The target is a BlaI/MecI/CopY family transcriptional regulator from Actinomycetes, possibly a single domain of it.

Target sequence: MNDSAGRRRAAGELEGQVMTVLWSGGRSMTPAEVQARLDPAPAYNTVQTILIRLVDKQLVRRSRAGRAHAYEPVRSEADAAAAQLRATLSGVGDRHLTLQRFAETLDDAEAQVLRRLLSDTQPGSAWLGMIS

Starting minibinder: NNSSSEDERKKILILKYTIIAVIAHIIEGRAEEEGDKELAKEAKKTATKALGKAFGLQNEIDS

Structure prediction before any mutation:
């Protein structure tokens, strides 16, 4: 945490954390349920504002759950990941250079796991252990 | 430190986290097929967290 810049950036990251909670839940969730899964828990109105913003971005849809709204992702996690990857690559001016720069961010262990996955070998717990 | 250069770096990070999410999701599926519930659980957690980070970074670009 970089406190002078981190407060705004922490709030900016909160949308990603909310999406993480929604994907982990497997069901639609009320703002209170989302709030309970966040640590540290933000104010209820903050969670509600973020959920509405995510609905406006068409990342989340809402439905009624009694007196409150419930929220769930528009896409499954796998579909969202594929769509994000495609969108990111489409938005760059030089796809080859961007992929080259991405490859340069990988350490040897990460590169080895990715290479083995692409060759249809068994990805294993070793890769997850190294990044955890 | 230029907004165009910073956005490019964020896009590279978004790509990295999104690919991590895809790989972890594949690991989850294979672990479920093999009956390795602990690996499947850890892989799902990794995938979901990584994708959340990618979306958070995309939101920073969009703001």
């Amino acid at each position: 945490m970089n406190d002078s810049a981190g407060r705004r950036r922490a709030a900016g990251e909160l949308e990603g954390q909310v999406m993480t909670v929604l994907w982990s839940g497997g069901r639609s969730m009320t703002p209170a349920e989302v709030q309970a899964r966040l640590d540290p828990a933000p104010a209820y109105n903050t969670v509600q504002t973020i959920l509405i913003r995510l609905v406006d971005k068409q990342l989340v849809r809402r439905s009624r759950a009694g007196r409150a709204h419930a929220y769930e992702p528009v896409r499954s996690e796998a579909d969202a990941a594929a769509a994000q990857l495609r969108a990111t690559l489409s938005g760059v001016g030089d796809r080859h250079l961007t992929l080259q720069r991405f490859a340069e961010t990988l350490d040897d262990a990460e590169a080895q796991v990715l290479r083995r996955l692409l060759s249809d070998t068994q990805p294993g717990s070793a890769w997850l252990g190294m990044i955890s | 430190n230029n907004s165009s250069s910073e956005d490019e770096r964020k896009k590279i990070l978004i790509l990295k986290y999104t690919i991590i999410a895809v790989i972890a999701h594949i690991i989850e599926g294979r672990a479920e097929e093999e009956g390795d519930k602990e690996l499947a659980k850890e892989a799902k957690k990794t995938a979901t967290k990584a994708l959340g980070k990618a979306f958070g970074l995309q939101n920073e670009i969009d703001s």

All structures and binding outcomes here are computed predictions, not measurements.

Q: What does the mutation K10M, in the binder's first helix, do to the starting design?

A: It is predicted to be harmless, and the starting design remains the parent. Neither lysine nor methionine makes steady contact with the target, which probably explains the tolerance. Elsewhere, binder T48 loses a backbone hydrogen bond to target T20 at no evident cost.

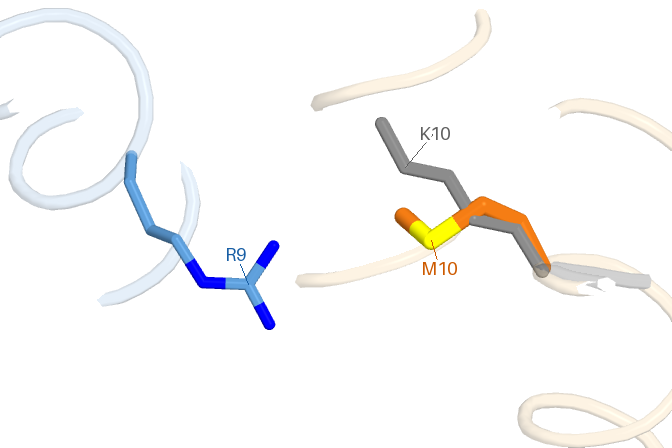
K10M is shown near target R9, with the old side chain in gray, the new one in orange and target residues in blue. In every panel, a dashed line is a polar contact in that particular model; some don't hold up in repeat predictions, and the text doesn't count them.

Q: How does E6G, near the binder's N-terminus, compare with the parent?

A: Predicted affinity is essentially unchanged, so the parent stays. The glutamate has no lasting contact with the target, and neither does the glycine. Removing this charged side chain appears to take nothing from the interface.

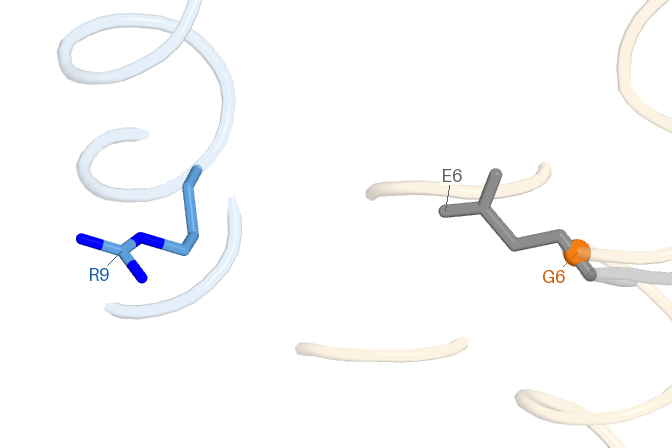
E6G is shown with target R9.

Q: What follows from N59L, toward the end of the binder's second helix?

A: Predicted affinity increases, and this candidate becomes the parent. The asparagine hydrogen-bonds to target E15 and K57 and rests against E15. Leucine gives up those bonds and packs against both residues. Glutamate and lysine have nonpolar stems beneath their charged tips, and covering these may be worth more than hydrogen bonds that compete with water.

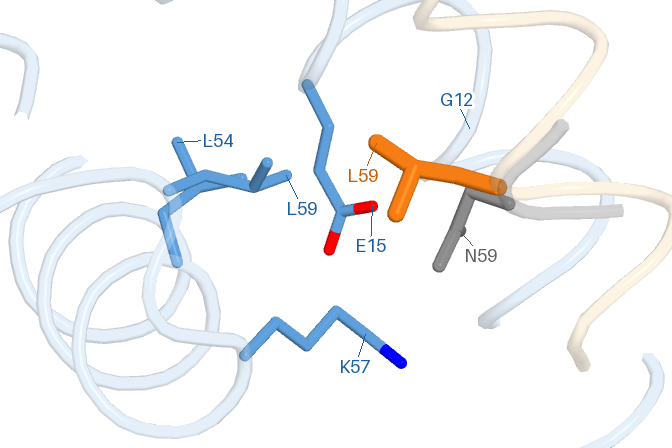
N59L is shown among target G12, E15, L54, K57 and L59.

Q: How does G52N, in the second helix, fare?

A: It is strongly disfavored by the calculation and is dropped. The glycine only grazes target G16, T20 and W23. With asparagine, the complex cannot be modelled with confidence, so there are no reliable new contacts to read. A likely explanation is that the helix lies so close to the target here that an added side chain has no room.

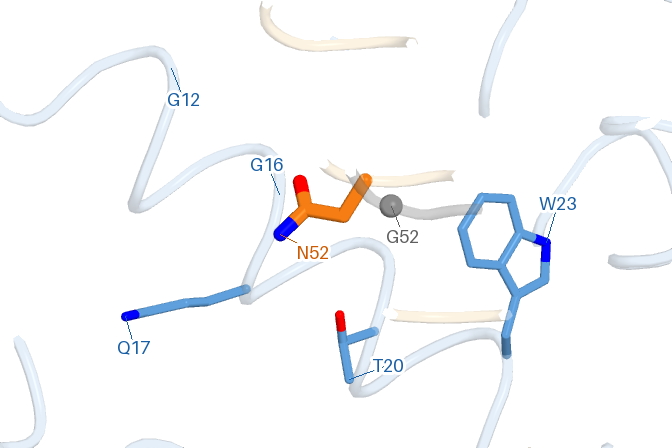
G52N is shown with target G12, G16, Q17, T20 and W23.

Q: What is the effect of K16E in the first helix?

A: It is predicted to impair binding severely, and the parent is kept. The lysine lies against target F102 and forms a salt bridge with target E110. The glutamate candidate yields no trustworthy binding arrangement. Reversing the charge would put two acidic groups near each other, plausibly turning an attraction into a repulsion.

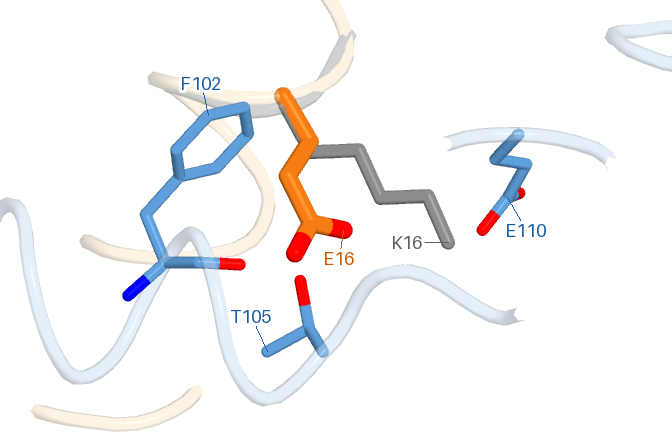
K16E, laid onto the parent's pose, is shown with target F102, T105 and E110.

Q: What happens with T18W, in the middle of the first helix?

A: Predicted affinity decreases sharply, so the mutation is discarded. Threonine nestles against A81, Q84 and L85 on a target helix. With tryptophan, the prediction finds no convincing placement for the binder. The large ring system probably cannot fit a space that suits a small, branched side chain.

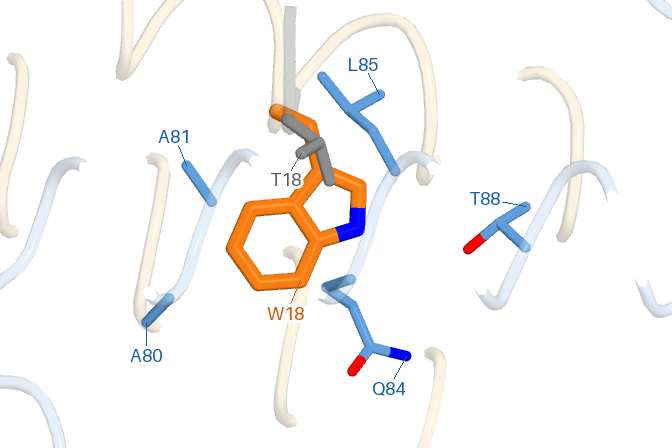
T18W is shown against target A80, A81, Q84, L85 and T88.

Q: How does the calculation judge T48R in the second helix?

A: This candidate is inferior by the score, and the parent stands. Threonine packs against target T20, W23, S24 and E77, with backbone hydrogen bonds to T20 and E77 and a side-chain bond to E77. Arginine keeps the backbone bond to T20, bonds to the backbone of W23 and forms a salt bridge with E77, but loses the packing on T20 and the backbone bond to E77. The new charge pair apparently does not repay the loss of a compact fit, perhaps because a long, flexible side chain is costly to hold still.

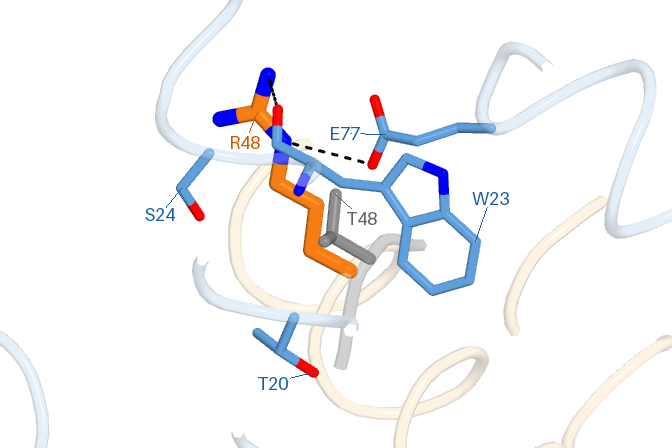
T48R is shown with target T20, W23, S24 and E77.

Q: What does F55V, farther along the second helix, do?

A: It is predicted to be helpful and is carried forward with N59L. Phenylalanine touches target W23, L59, A80 and Q84, whereas valine touches only W23. Binder T48 also rearranges, trading its side-chain hydrogen bond to target E77 for one to S24 and losing its packing against T20 and S24. The lost contacts do not explain the gain, though the smaller residue may let the helix settle more comfortably.

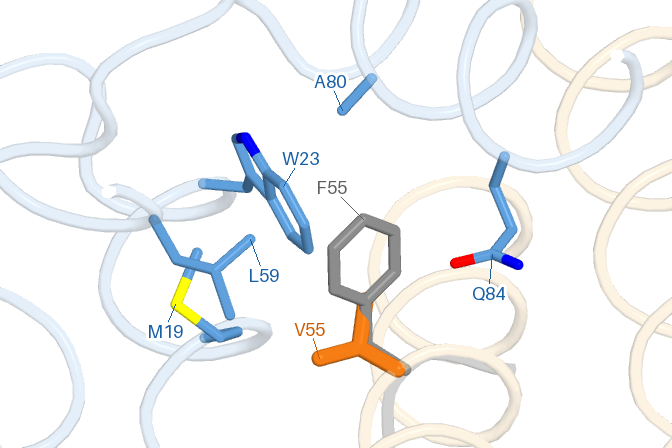
F55V is shown among target M19, W23, L59, A80 and Q84.

Q: How does H25N, in the first helix, compare with the parent?

A: It is strongly favored by the calculation and joins N59L and F55V in the new parent. Histidine only rests against target A78. Asparagine preserves that contact and adds a hydrogen bond to target E77. Its short amide seems well placed to donate to the carboxylate, which is the likeliest source of the improvement.

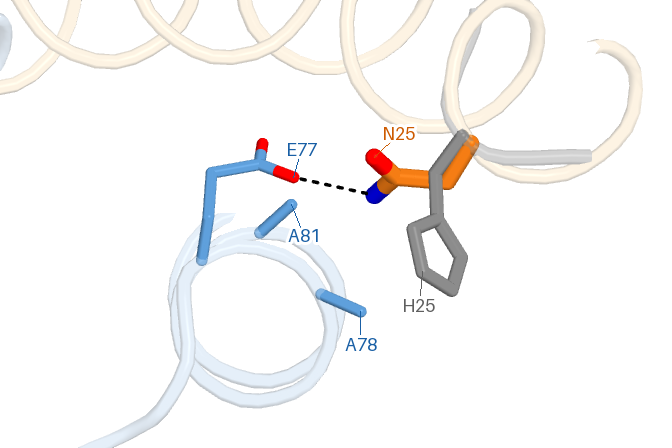
H25N is shown beside target E77, A78 and A81.

Q: What comes of A47L in the second helix?

A: It is predicted to be very harmful and is not kept. Alanine just brushes target E77, while leucine presses against it. Binder K44 and T48 gain polar contacts with E77, and T48 packs against target T20, but binder N25 loses its bond to E77. Binder E8 also parts from target R101, and K44 from target S24. The added bulk may push E77 away from the partner that suits it best.

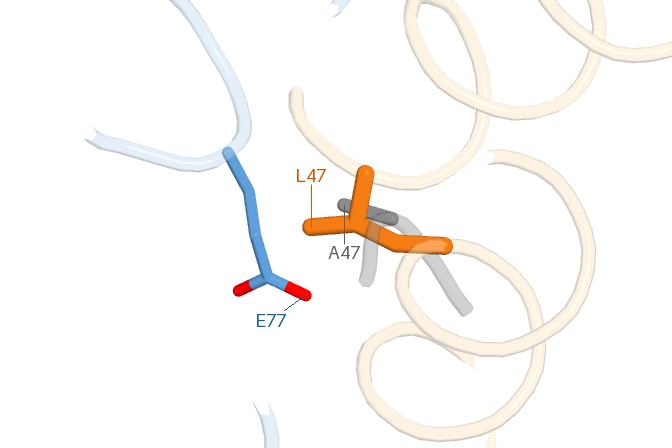
A47L is shown next to target E77.

Q: And E42V, earlier in the same helix?

A: The calculation is indifferent to it, so the parent stays. Glutamate makes only glancing contact with target L128, and valine has no consistent partner. The position seems too peripheral to matter much. Binder K44 loses contact with target S24 without an apparent penalty.

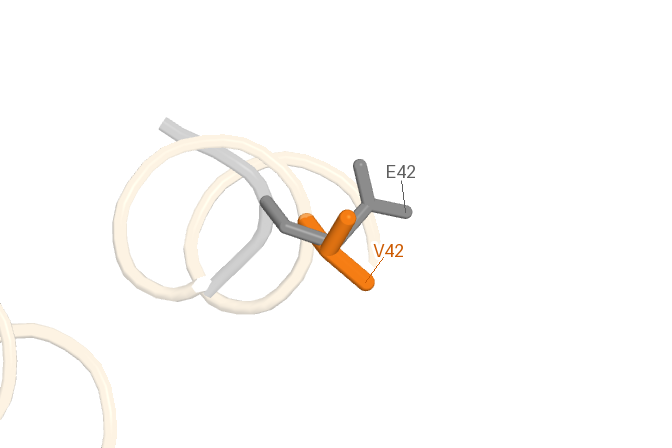
E42V is shown, with no target residue close enough to be drawn.

Q: What does K11N, in the first helix, do to predicted affinity?

A: It leaves it about level, and the parent is unchanged. The lysine hydrogen-bonds to the backbone of target G91 in the starting design, but in the parent it merely skims T88 and G91. Asparagine skims only T88. There seems to be little here for the shorter, uncharged residue to lose.

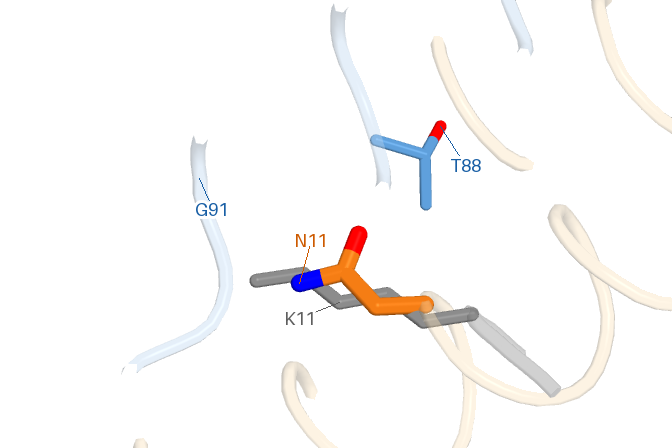
K11N is shown with target T88 and G91.

Q: How does T18N fare?

A: It is far inferior by the score and is set aside. Asparagine retains threonine's contacts with target Q84 and L85 but loses A81. Binder L15 gains contact with L85, while binder N25 loses its bond to target E77 and binder E28 comes close to that like charge. Together with T18W, this suggests a site that is particular about shape: even a modest change to a more polar side chain may shift the helix.

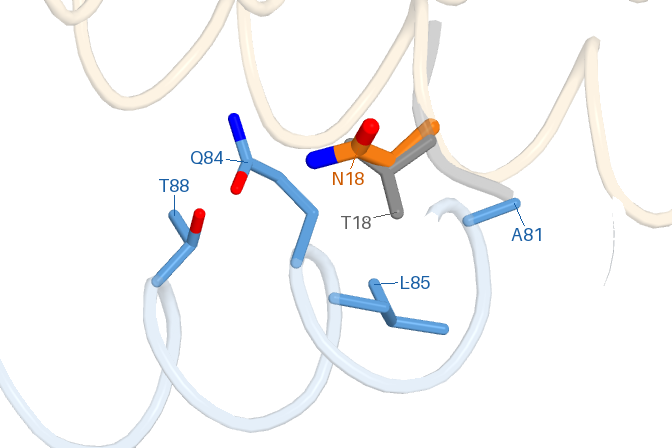
T18N is shown against target A81, Q84, L85 and T88.

Q: What is the result of G56R in the second helix?

A: Predicted affinity falls steeply, and the parent is retained. Glycine lightly touches target G12 and G16. Arginine packs against G12 and E13 but forms no salt bridge with the glutamate. Where glycine faces glycine, backbones can approach closely, so a long side chain probably acts as a wedge.

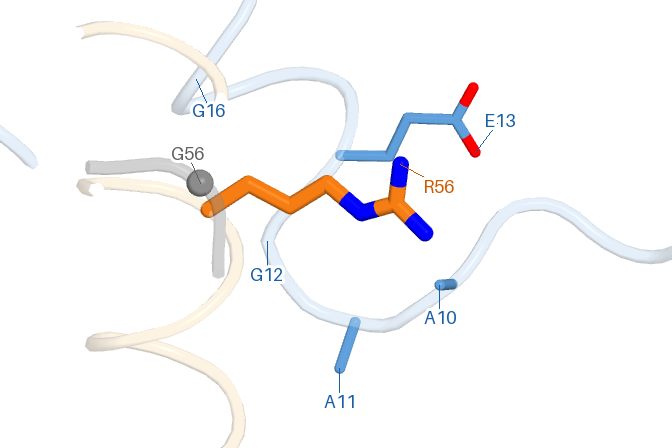
G56R is shown with target A10, A11, G12, E13 and G16.

Q: What happens when L59N restores the binder's original asparagine?

A: The reversal is disfavored by the calculation, so leucine stays. In this parent, the leucine packs against target E15, K57 and the target's own L59. Asparagine touches E15 and K57 and hydrogen-bonds to E15, but no longer reaches target L59. Binder E60 gains contact with target G12, and binder K44 leaves target S24. The outcome agrees with N59L and supports the inference that this patch prefers nonpolar cover.

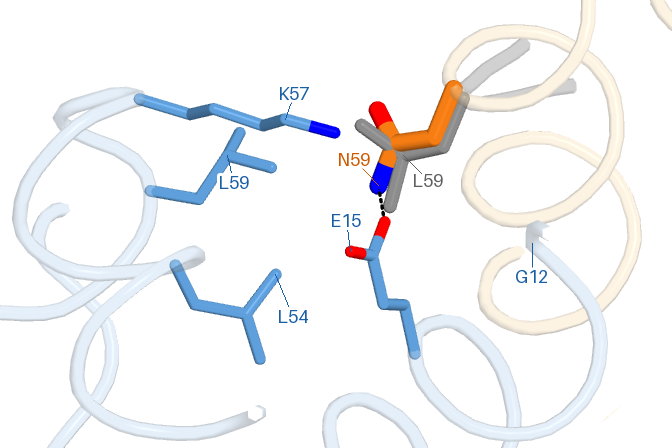
L59N is shown among target G12, E15, L54, K57 and L59.

Q: How does K16I compare with the parent?

A: It is predicted to impair binding greatly and is rejected. Isoleucine still touches target F102 but cannot make lysine's salt bridge with E110. The first helix also loosens: binder I12, L15 and T18 lose their packing against target R101, L89 and A81, respectively, although binder E60 picks up target G12. Since both an acidic and a nonpolar replacement fare badly, lysine's positive charge and reach probably help anchor this helix.

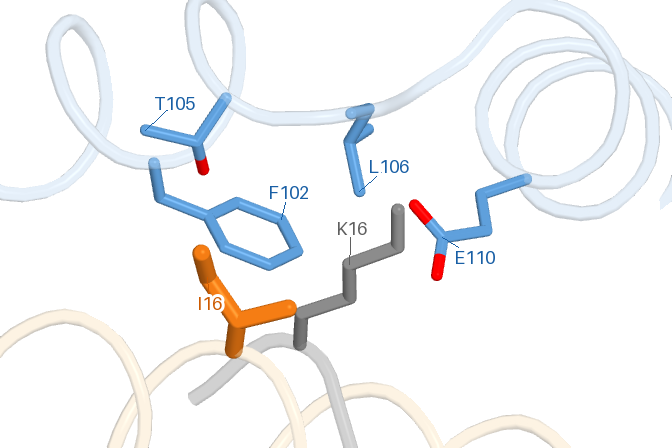
K16I is shown with target F102, T105, L106 and E110.

Q: What does G56Q do?

A: It is predicted to be harmful, though less so than G56R, and glycine is kept. Like arginine, glutamine replaces the light touch on target G12 and G16 with packing against G12 and E13. A penalty with an uncharged residue points to crowding, and the milder result fits glutamine's smaller size.

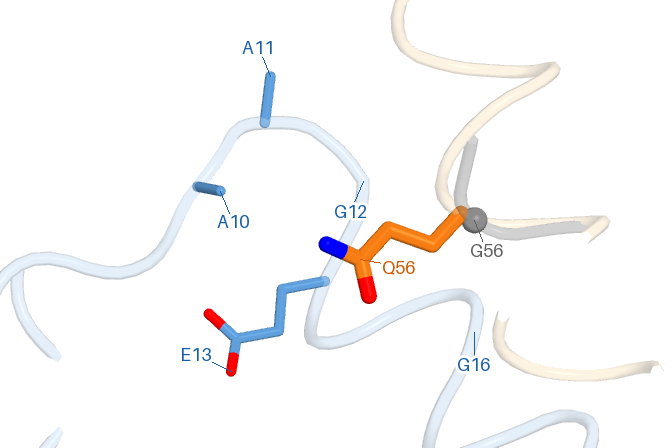
G56Q is shown with target A10, A11, G12, E13 and G16.

Q: How is L39N, early in the second helix, judged?

A: It is about equal by the score, and the parent remains. Leucine and asparagine both rest against target S125, a small polar residue that seems to accept either neighbor. Binder E8 loses its salt bridge with target R101, which suggests that this pair is dispensable.

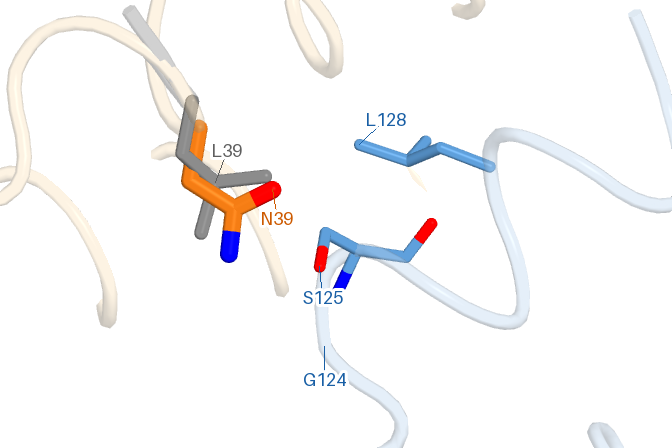
L39N is shown near target G124, S125 and L128.

Q: What is the effect of I23M in the first helix?

A: It is predicted to be harmless but brings no gain, so it is not adopted. Isoleucine packs against target L117, P123 and W127, while methionine reaches V113, L114 and L117. Binder I27 gains contact with L117, and binder K44 loses target S24. This broad nonpolar surface appears to accept one set of hydrophobic contacts in exchange for another.

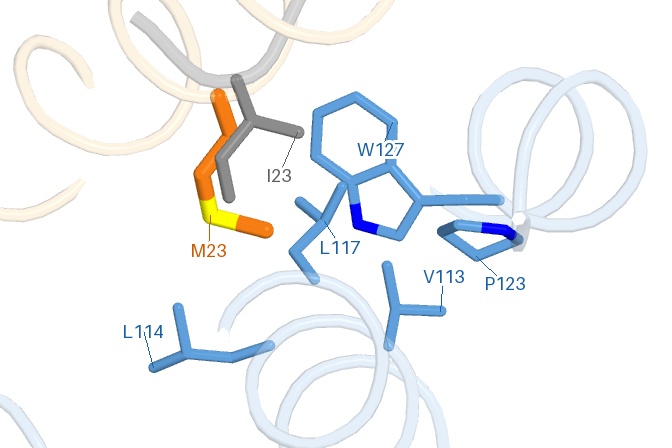
I23M is shown among target V113, L114, L117, P123 and W127.

The best design carries H25N, F55V and N59L. It is far superior to the starting design by the score, and its interface is predicted with confidence.

Final sequence: NNSSSEDERKKILILKYTIIAVIANIIEGRAEEEGDKELAKEAKKTATKALGKAVGLQLEIDS

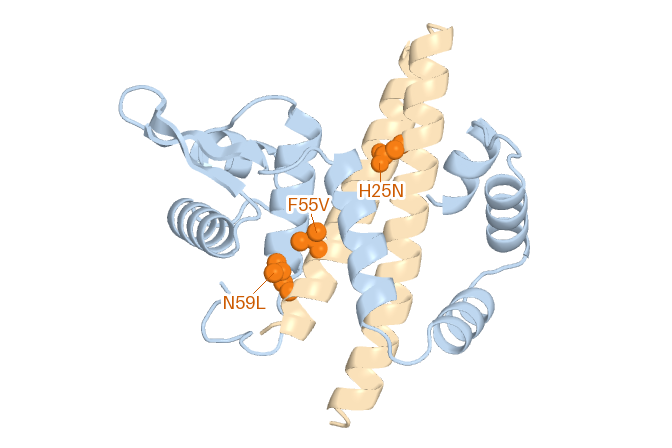
The whole final complex is shown with the target in pale blue, the binder in pale orange and the side chains that differ from the start as orange spheres.

For this target, the predictions favor a binder whose first helix presents a largely nonpolar face. Binder I12, L15 and I19 gather around target F102, I14 lies against Q84 and T88, and I23, I26 and I27 cover the patch formed by L117, P123, W127 and L128. Of these binder positions, only 23 is varied here, and it accepts methionine. Three other positions on this helix appear more exacting: lysine at 16 to pair with target E110, compact threonine at 18 against A81, Q84 and L85, and asparagine at 25 to hydrogen-bond with E77.

On the second helix, the predictions favor modest side chains. Binder T48, L51 and V55 surround target W23, with threonine preferred to arginine at 48 and valine to phenylalanine at 55. Binder Q58 hydrogen-bonds to target Q84, and position 59 does better with leucine than asparagine against target E15, K57 and L59. Binder positions 6, 10, 11, 39 and 42 tolerate the substitutions tried.

The calculations argue against removing the positive charge at binder position 16, placing a bulky or more polar residue at 18, or disturbing the bond from binder N25 to target E77. They also argue against enlarging binder A47, G52 or G56, whose faint contacts seem to mark places where the two proteins have little room between them.